# Fitting a minibinder to a Burkholderia Fis family regulator

How can a small protein cover exposed hydrophobic side chains while also accommodating the charges around them? That is the problem posed by this site on a Fis family transcriptional regulator from Burkholderia, where tryptophan and leucine lie near arginine, lysine and glutamate.

Target sequence: MKPAKKTKGRRPLTREWLLPLPPAHVRDISLKCHMALVALRGNCGHEELLLRLRTSVYLLFVSLDDVRKQAASVELCLEAERVLDACAQRAADGAAWALRDDECAALERVLTAHDTCVATLPRVRLADLWRHVCAFAASGVRAPLALAVARMREHEAGGIAMAAA

Starting minibinder, 86 residues: MSEEEIRELAEELAEKMGLGEEADEVIEILIEAIEENGINPRELSESQISRIFKKILIYFEFKDDYGIDLHEKFPEVVVEELKKNS

Predicted complex (target, then binder):
């Protein structure tokens, strides 16, 4: 066990935790994400920038309250996942870390929705969602959102994307 | 991989990924996790180290950007990945 930093192991619900992040933090997060997209469009990309976009996609997906009622948002996240996986595959095959012109629209829409998500969700909710983001990022399989959605559609149980995370 | 090879790989990954000041801390966390858990570094593969390095980066991105300390969950995720290959 490696305790890098042990400032708190529980979270009393103070007033601050029920509020969204301060606007300056929201702006900084948004700028970093949008700049990552710009760099990947302009052939100035690298793997860390793609990873940043992946976490935005996963955060948006796990923030959805009812996946069955938000089908358009789910399909957007799935399209964004396919785009990022294709980019990573091309880079693994020796190409640059770059998005194609026809791949950017889905990511622009994700980042717009992500900006709203970060600006409006209480901090306690963002902290809870982090667990699911990390689980998707750590899954080690291709297209983990597509897998989670397919399993949910097979069972209608609805919780597997959140639990599998 | 030897510990020296792991450190060299992590340094190469940090450079390739464009890390700045965070690189040293990520590398130190990786090395400390191996040492504190008694894991034989010769049993670790390059792909395992790369995956763990990326998980550590996600942790710092979330903590640094969002101001959210999830420390209690981060060590478990790292240790679990290190032990899968051992």
């Amino acid at each position: 066990m490696k305790p890098a930093k042990k400032t708190k192991g529980r979270r009393p619900l103070t007033r601050e935790w029920l509020l969204p992040l301060p606007p300056a933090h929201v702006r900084d997060i948004s700028l970093k994400c949008h700049m990552a997209l710009v760099a990947l469009r302009g052939n100035c990309g690298h793997e860390e920038l793609l990873l940043r976009l992946r976490t935005s996609v996963y955060l948006l997906f796990v923030s959805l309250d009812d996946v069955r009622k938000q089908a358009a948002s789910v399909e957007l996240c799935l399209e964004a996942e396919r785009v990022l996986d294709a980019c990573a595959q091309r880079a693994a095959d020796g190409a640059a870390w770059a998005l194609r012109d026809d791949e950017c629209a889905a990511l622009e829409r994700v980042l717009t929705a992500h900006d709203t998500c970060v600006a409006t969700l209480p901090r306690v909710r963002l902290a809870d969602l982090w667990r699911h983001v990390c689980a998707f990022a750590a899954s080690g399989v291709r297209a983990p959102l597509a897998l989670a959605v397919a399993r949910m559609r097979e069972h209608e149980a609805g919780g597997i994307a959140m639990a599998a995370a | 991989m030897s510990e020296e090879e792991i450190r060299e790989l992590a340094e190469e990954l940090a450079e390739k990924m464009g890390l700045g000041e965070e690189a040293d801390e990520v590398i130190e966390i990786l090395i400390e996790a191996i040492e504190e858990n008694g894991i034989n570094p010769r049993e670790l593969s390059e792909s395992q180290i790369s995956r763990i390095f990326k998980k550590i980066l996600i942790y710092f991105e979330f903590k640094d950007d969002y101001g959210i300390d999830l420390h209690e969950k981060f060590p478990e995720v790292v240790v679990e990945e290190l032990k899968k290959n051992s």

All structures and binding changes here are computed predictions, with no measurement behind them. Each variant makes one mutation in the running best, initially the starting design, and is compared with it.

## 1. Asp69Leu

Binder Asp69 sits in a loop and has no steady contact with the target. How does Asp69Leu affect binding strength?

Result: Predicted binding strength decreases, and the starting design stays. The variant cannot be placed reliably on the target, so contacts offer no explanation.

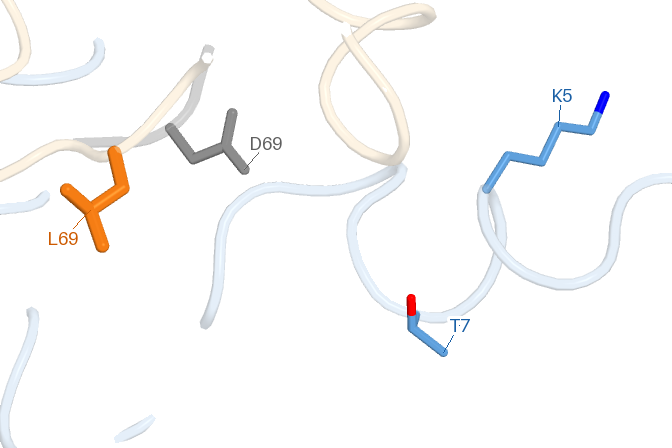
Asp69Leu near target Lys5 and Thr7, with the old side chain gray, the new one orange and target residues blue. Here and below, any dashes link polar atoms that lie close in one sampled model; the text goes by what most predictions agree on, which may be fewer bonds.

## 2. Tyr66Arg

Tyr66, in binder helix 3, rests against target Ile29 and Leu59 and hydrogen-bonds to His114. Would Tyr66Arg lose grip on the target?

Result: Yes, its grip is predicted to loosen, and tyrosine is kept. The modelled arrangement is uncertain, but a charged side chain plausibly suits this largely hydrophobic patch poorly.

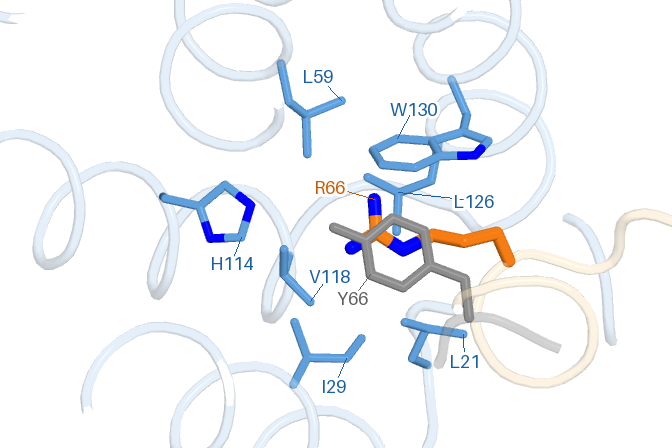
Tyr66Arg among target residues including Ile29, Leu59 and His114.

## 3. Asp65Glu

Asp65, in binder helix 3, forms salt bridges with target Lys32 and Arg52. What does Asp65Glu do to complex formation?

Result: Complex formation is predicted to be disfavoured, so aspartate stays. No dependable binding geometry emerges. Since glutamate keeps the charge, its extra length may be the difficulty.

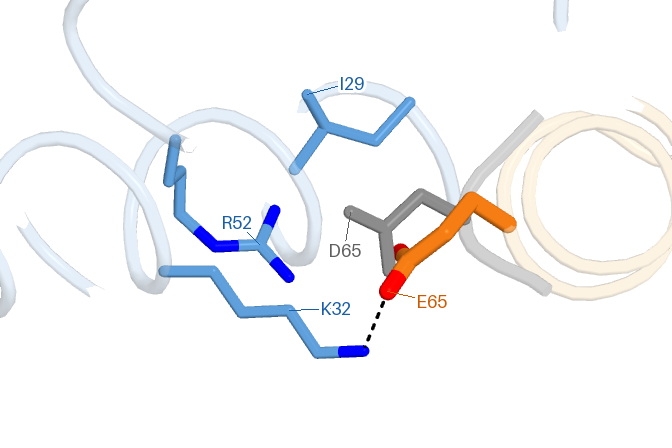
Asp65Glu with target Ile29, Lys32 and Arg52.

## 4. Glu72Thr

Binder Glu72 is a loop residue with no regular partner on the target. What would you anticipate from Glu72Thr?

Result: A decline in predicted binding, and the mutation is dropped. The variant's placement is uncertain, leaving the cause open.

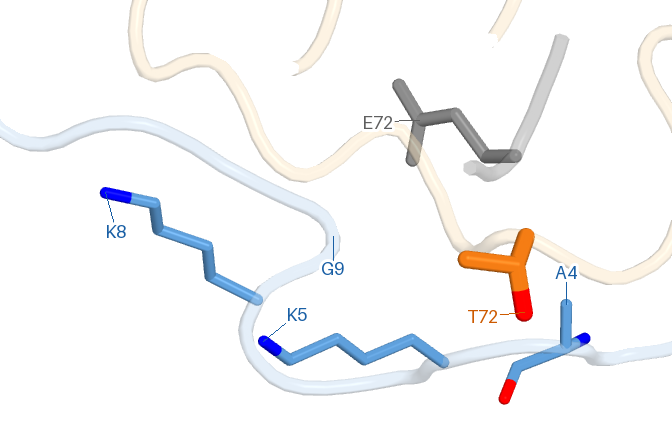
Glu72Thr, overlaid on the earlier pose, near target Ala4, Lys5, Lys8 and Gly9.

## 5. Ile58Val

Ile58, in binder helix 3, nestles against target Leu51, Trp130 and Ala137. What is the impact of Ile58Val on binding strength?

Result: Computed binding strength decreases, and isoleucine remains. There is no trustworthy pose to inspect, though valine, one carbon smaller, may fill this hydrophobic space less well.

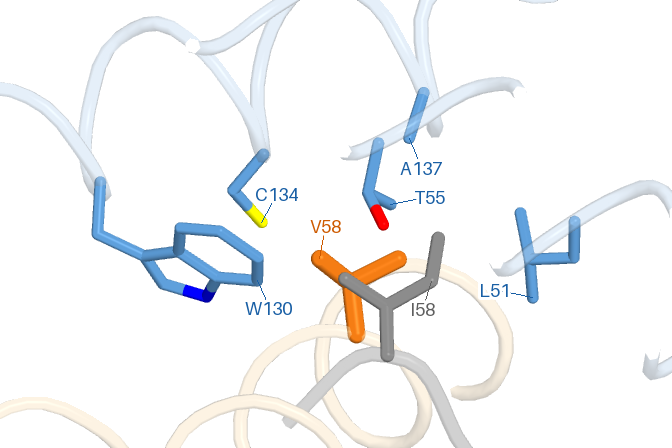
Ile58Val among target residues including Leu51, Trp130 and Ala137.

## 6. Glu32Trp

Glu32, in binder helix 2, makes no consistent target contact. If Glu32Trp were made, would it lose grip?

Result: Yes, a looser grip is expected, so glutamate stays. The binder finds no well-defined position, and the reason is unresolved.

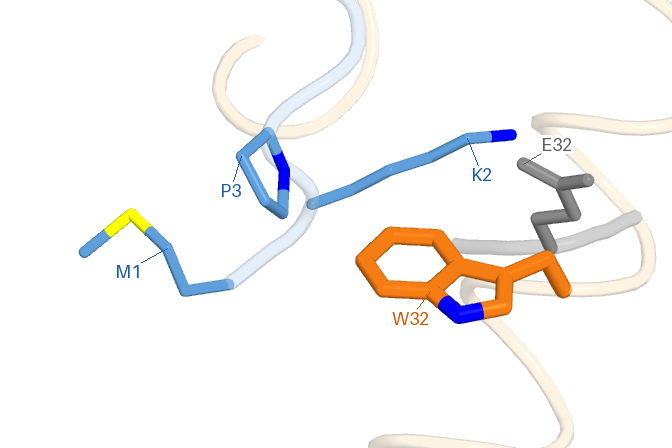
Glu32Trp, overlaid on the earlier pose, near target Met1, Lys2 and Pro3.

## 7. Leu30Ala

Leu30, also in binder helix 2, has no lasting contact with the target. How would complex formation respond to Leu30Ala?

Result: It is predicted to be disfavoured, and the starting design remains the running best. The complex is too uncertain to interpret, although a shorter side chain could weaken the binder's own packing.

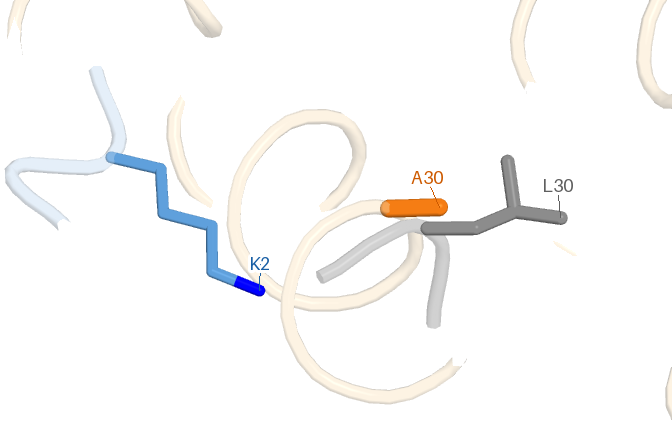
Leu30Ala, overlaid on the earlier pose, near target Lys2.

## 8. Lys73Glu

Lys73, in binder helix 4, has no steady target partner. If you tried Lys73Glu, what outcome would you anticipate?

Result: An improvement in predicted binding, making this the running best. Glu73 forms a salt bridge with target Arg131, suggesting that an acid better suits this basic neighbourhood. The pose also shifts. Binder Ile58 and Tyr66 gain contacts with target Trp130, and binder Tyr59 with Cys134, while binder Met17 leaves target His46 and Glu47, and Ile58 leaves target Leu51.

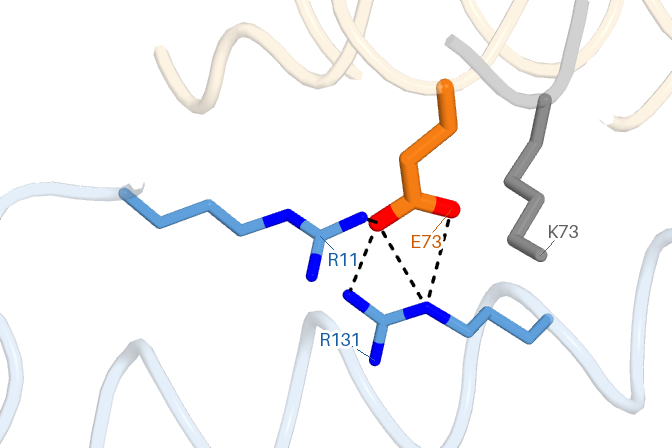
Lys73Glu with target Arg11 and Arg131.

## 9. Ile29Asp

The binder's own Ile29, in helix 2, does not consistently touch the target. How does Ile29Asp affect binding strength?

Result: Predicted binding strength increases greatly, and the mutation is carried forward. Asp29 has no steady target contact either, so the effect is probably indirect, perhaps through binder shape or overall charge. Binder Met17 regains target His46 and Glu47 and adds a backbone hydrogen bond with Glu48, while binder Tyr66 and Ile68 lose target Leu59 and Leu126, respectively.

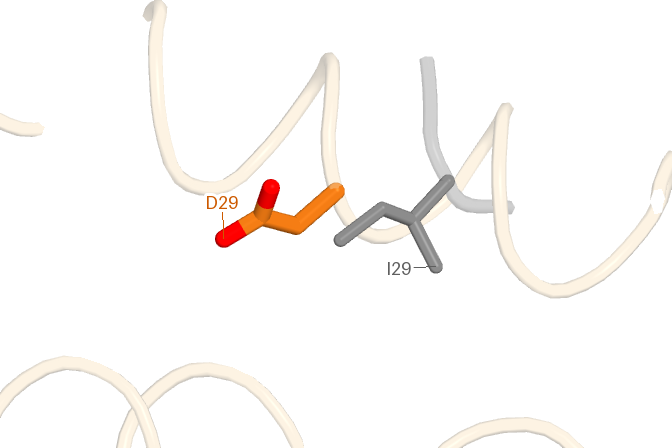
Ile29Asp, with the old binder overlaid on the new pose and no target residue close enough to draw.

## 10. Gly18Asp

Gly18, in a binder loop, only grazes target His46. Would Gly18Asp lose grip on the target?

Result: Yes, its modelled grip loosens sharply, and glycine is kept. Asp18 finds no regular partner. Its neighbour Met17 loses backbone hydrogen bonds to target His46 and Glu48, and binder Leu19 also parts from Glu48. The loop may need a backbone conformation that glycine adopts more easily.

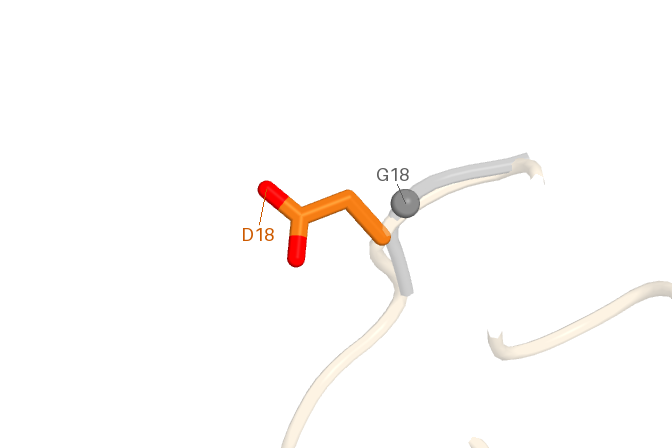
Gly18Asp, with the old binder overlaid on the new pose and no target residue within drawing range.

## 11. Glu81Phe

Glu81, in binder helix 4, lacks a persistent target contact. What do you predict for complex formation with Glu81Phe?

Result: Complex formation is predicted to be strongly disfavoured, so glutamate stays. Phe81 merely brushes target Ala138, while binder Lys55 and Ile58 lose their packing against target Cys134 and Ala137, respectively. The bulky ring may unsettle helix 3, outweighing any relief as binder Glu61 separates from the like charge of target Glu48.

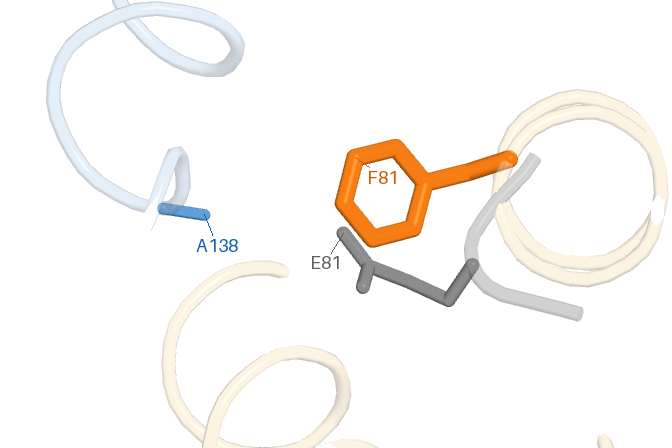
Glu81Phe near target Ala138, with the old binder overlaid on the new pose.

## 12. Asp65Ser

Binder Asp65 now has a backbone hydrogen bond to target His25 alongside its salt bridges with Lys32 and Arg52. What would you anticipate from Asp65Ser?

Result: A large decline in computed binding, and aspartate is retained. Ser65 keeps the His25 bond and hydrogen-bonds to Arg52, but the salt bridges vanish, and binder Tyr66 loses target Leu21. A neutral hydroxyl seems a poor substitute for a carboxylate between positive charges.

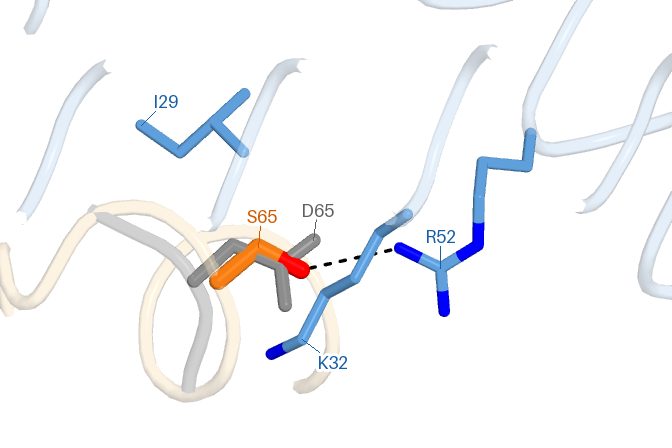
Asp65Ser with target Ile29, Lys32 and Arg52.

## 13. Lys55Ile

Lys55, in binder helix 3, lies against target Cys134 and Ala138. What is the impact of Lys55Ile on binding strength?

Result: Predicted binding strength increases, giving a new running best. Ile55 touches the same residues, whose nonpolar surface probably prefers an uncharged partner. The pose shifts too: binder Arg51 engages target Ala138 and binder Lys54 meets target Leu51, while binder Met17 releases target His46, Glu47 and Glu48.

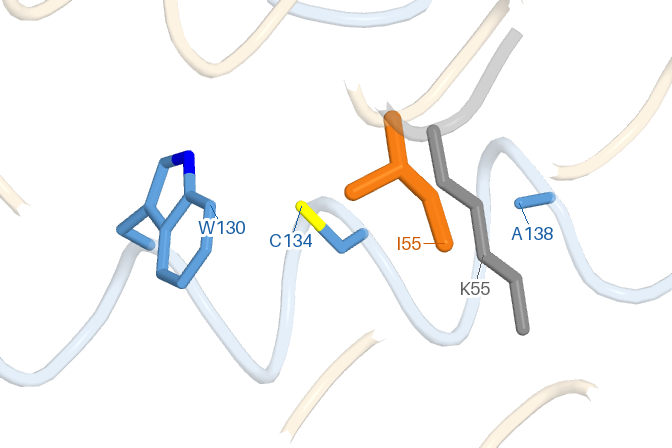
Lys55Ile with target Trp130, Cys134 and Ala138.

## 14. Asp65Arg

In the running best, binder Asp65 leans on target Lys32 and pairs with its charge and that of Arg52. Would Asp65Arg lose grip?

Result: Yes, its grip is predicted to loosen, and aspartate stays. Arg65 touches target Ile29 and makes hydrogen bonds with His25, Ser56 and the Arg52 backbone, while packing elsewhere is both gained and lost. The new contacts apparently cannot repay losing the salt bridges and bringing another positive charge to a basic patch.

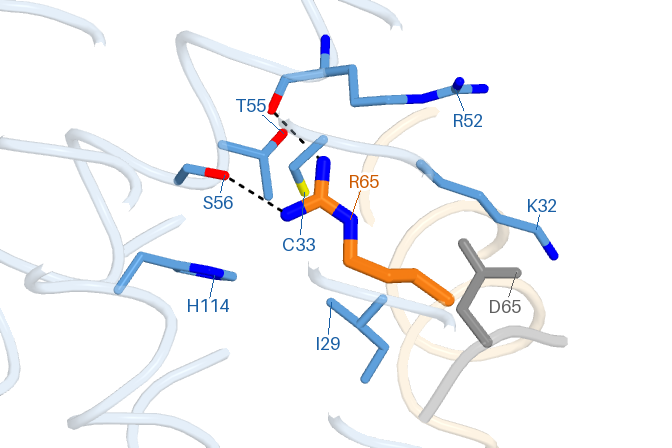
Asp65Arg among target residues including Ile29, Lys32, Arg52 and Ser56.

## 15. Tyr66Met

Binder Tyr66 now sits among target Leu21, Ile29, Leu59, Val118 and Leu126. What does Tyr66Met do to complex formation?

Result: It is predicted to leave complex formation essentially unaffected, and the running best keeps tyrosine. Met66 reaches only Leu21 and Ile29. Set beside the arginine variant, this suggests that hydrophobic character matters more here than the ring itself.

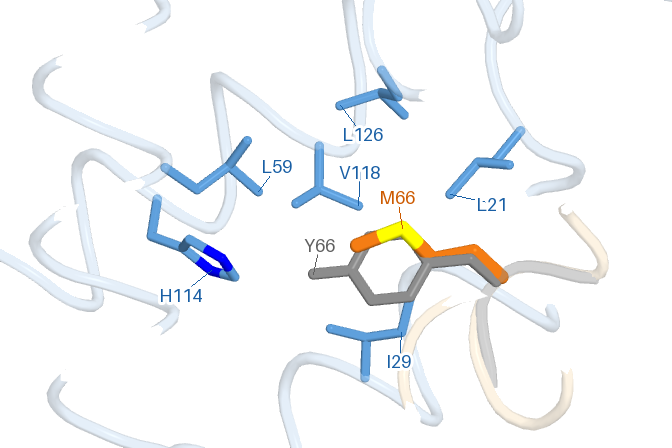
Tyr66Met with target Leu21, Ile29, Leu59, His114, Val118 and Leu126.

## 16. Glu61Ile

Glu61, in binder helix 3, lies along target Arg52 and forms a salt bridge with it. If you tried Glu61Ile, what would you expect?

Result: A decline in predicted binding, so glutamate remains. Ile61 still touches Arg52, but cannot pair with its charge, a likely cause of the loss. Binder Tyr66 also trades target Leu21 and Leu126 for a hydrogen bond to His114, and binder Asp65 gains a backbone hydrogen bond to target His25.

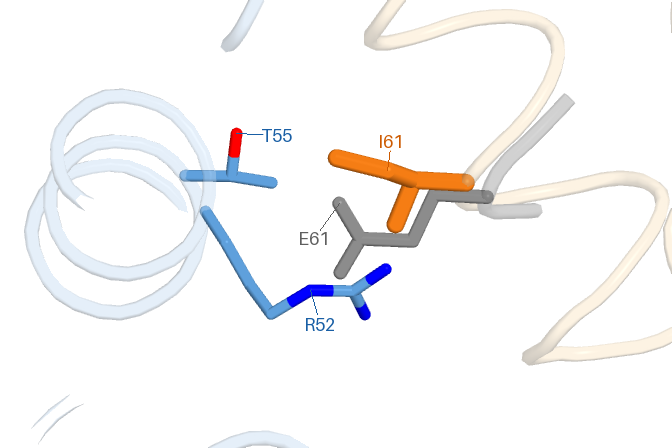
Glu61Ile with target Arg52 and Thr55.

## 17. Phe74Ala

Phe74, in binder helix 4, presses against target Trp130. How does Phe74Ala affect binding strength?

Result: Modelled binding strength increases, and this becomes the running best. Ala74 scarcely reaches Trp130, but binder Ile55 now meets that ring. Binder Asp69 gains a backbone hydrogen bond to target Arg11, and binder Glu76 a salt bridge with target Arg131. Removing bulk may let the surrounding residues settle closer.

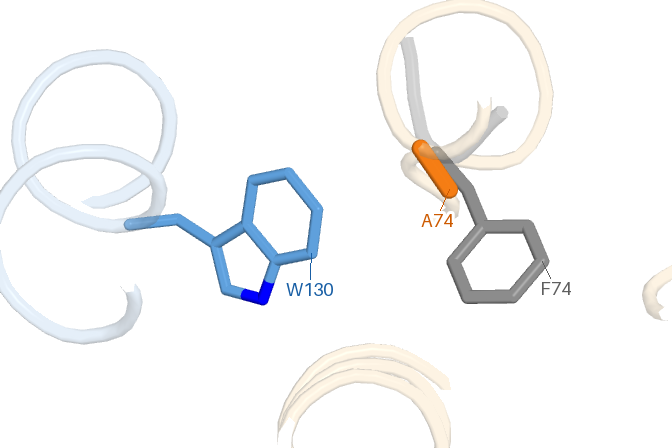
Phe74Ala beside target Trp130.

## 18. Arg51Gly

Arg51, in binder helix 3, runs along target Ala138, Ser139 and Gly140 and hydrogen-bonds to the Ala138 backbone. Would Arg51Gly lose grip?

Result: No, its predicted grip stays about the same, and the running best is unchanged. Gly51 only skims Ala138. Binder Lys54 moves from target Ala138 to Ala137, binder Ile58 moves from target Leu51 to Val133, and binder Tyr66 gains a backbone hydrogen bond to target His25. These adjustments may compensate, or the arginine may contribute little.

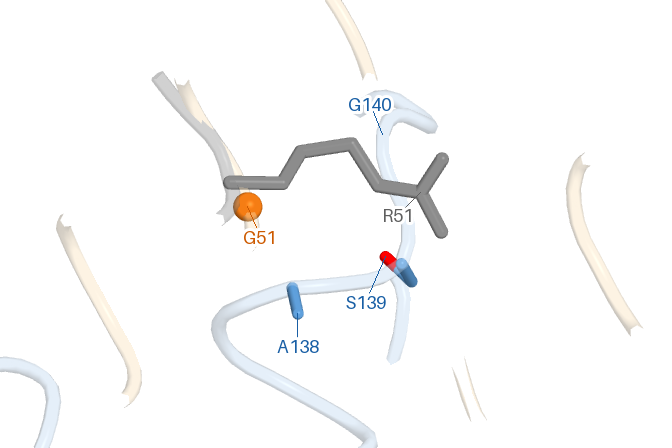
Arg51Gly with target Ala138, Ser139 and Gly140.

## Which design is best overall?

The Ile29Asp/Lys55Ile/Lys73Glu/Phe74Ala variant ranks far above the start in predicted binding, and its interface is modelled with confidence.

Final sequence: MSEEEIRELAEELAEKMGLGEEADEVIEDLIEAIEENGINPRELSESQISRIFKIILIYFEFKDDYGIDLHEEAPEVVVEELKKNS

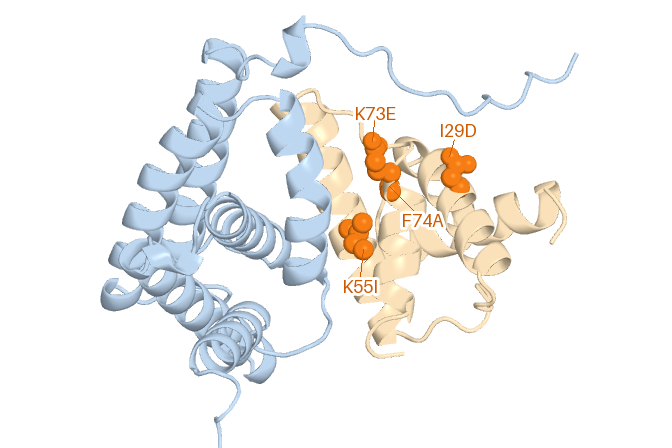
The final complex, with the target pale blue, the binder pale orange and side chains that differ from the start as orange spheres.

## What does this target want from a binder?

The predictions favour a hydrophobic face on binder helix 3. Ile55, Ile58 and Phe62 cover the region around target Leu51, Trp130 and Cys134, with isoleucine preferred to lysine at 55 and to valine at 58. Binder position 66 accepts tyrosine or methionine against a second hydrophobic patch. Binder Ile68, Leu70 and Val77 extend the packing, although they, like Phe62, are untested.

Around that face, the predictions favour acids opposite the target's basic residues. Binder Asp65, preferred to glutamate, serine and arginine, pairs with target Lys32 and Arg52, and binder Glu61 shares Arg52. In the final model, binder Glu73 pairs with target Arg11, while binder Glu76 and Glu80 meet target Arg131.

They also favour a small side chain at binder position 74, glycine at 18 and aspartate at 29, whereas Arg51 appears dispensable despite its contacts. The changes to avoid are arginine at 65 or 66, loss of the acid at 61 or 65, and phenylalanine at 81. Asp69Leu, Glu72Thr, Glu32Trp and Leu30Ala also lower predicted binding, so a binder residue without a steady target contact is not necessarily free to change.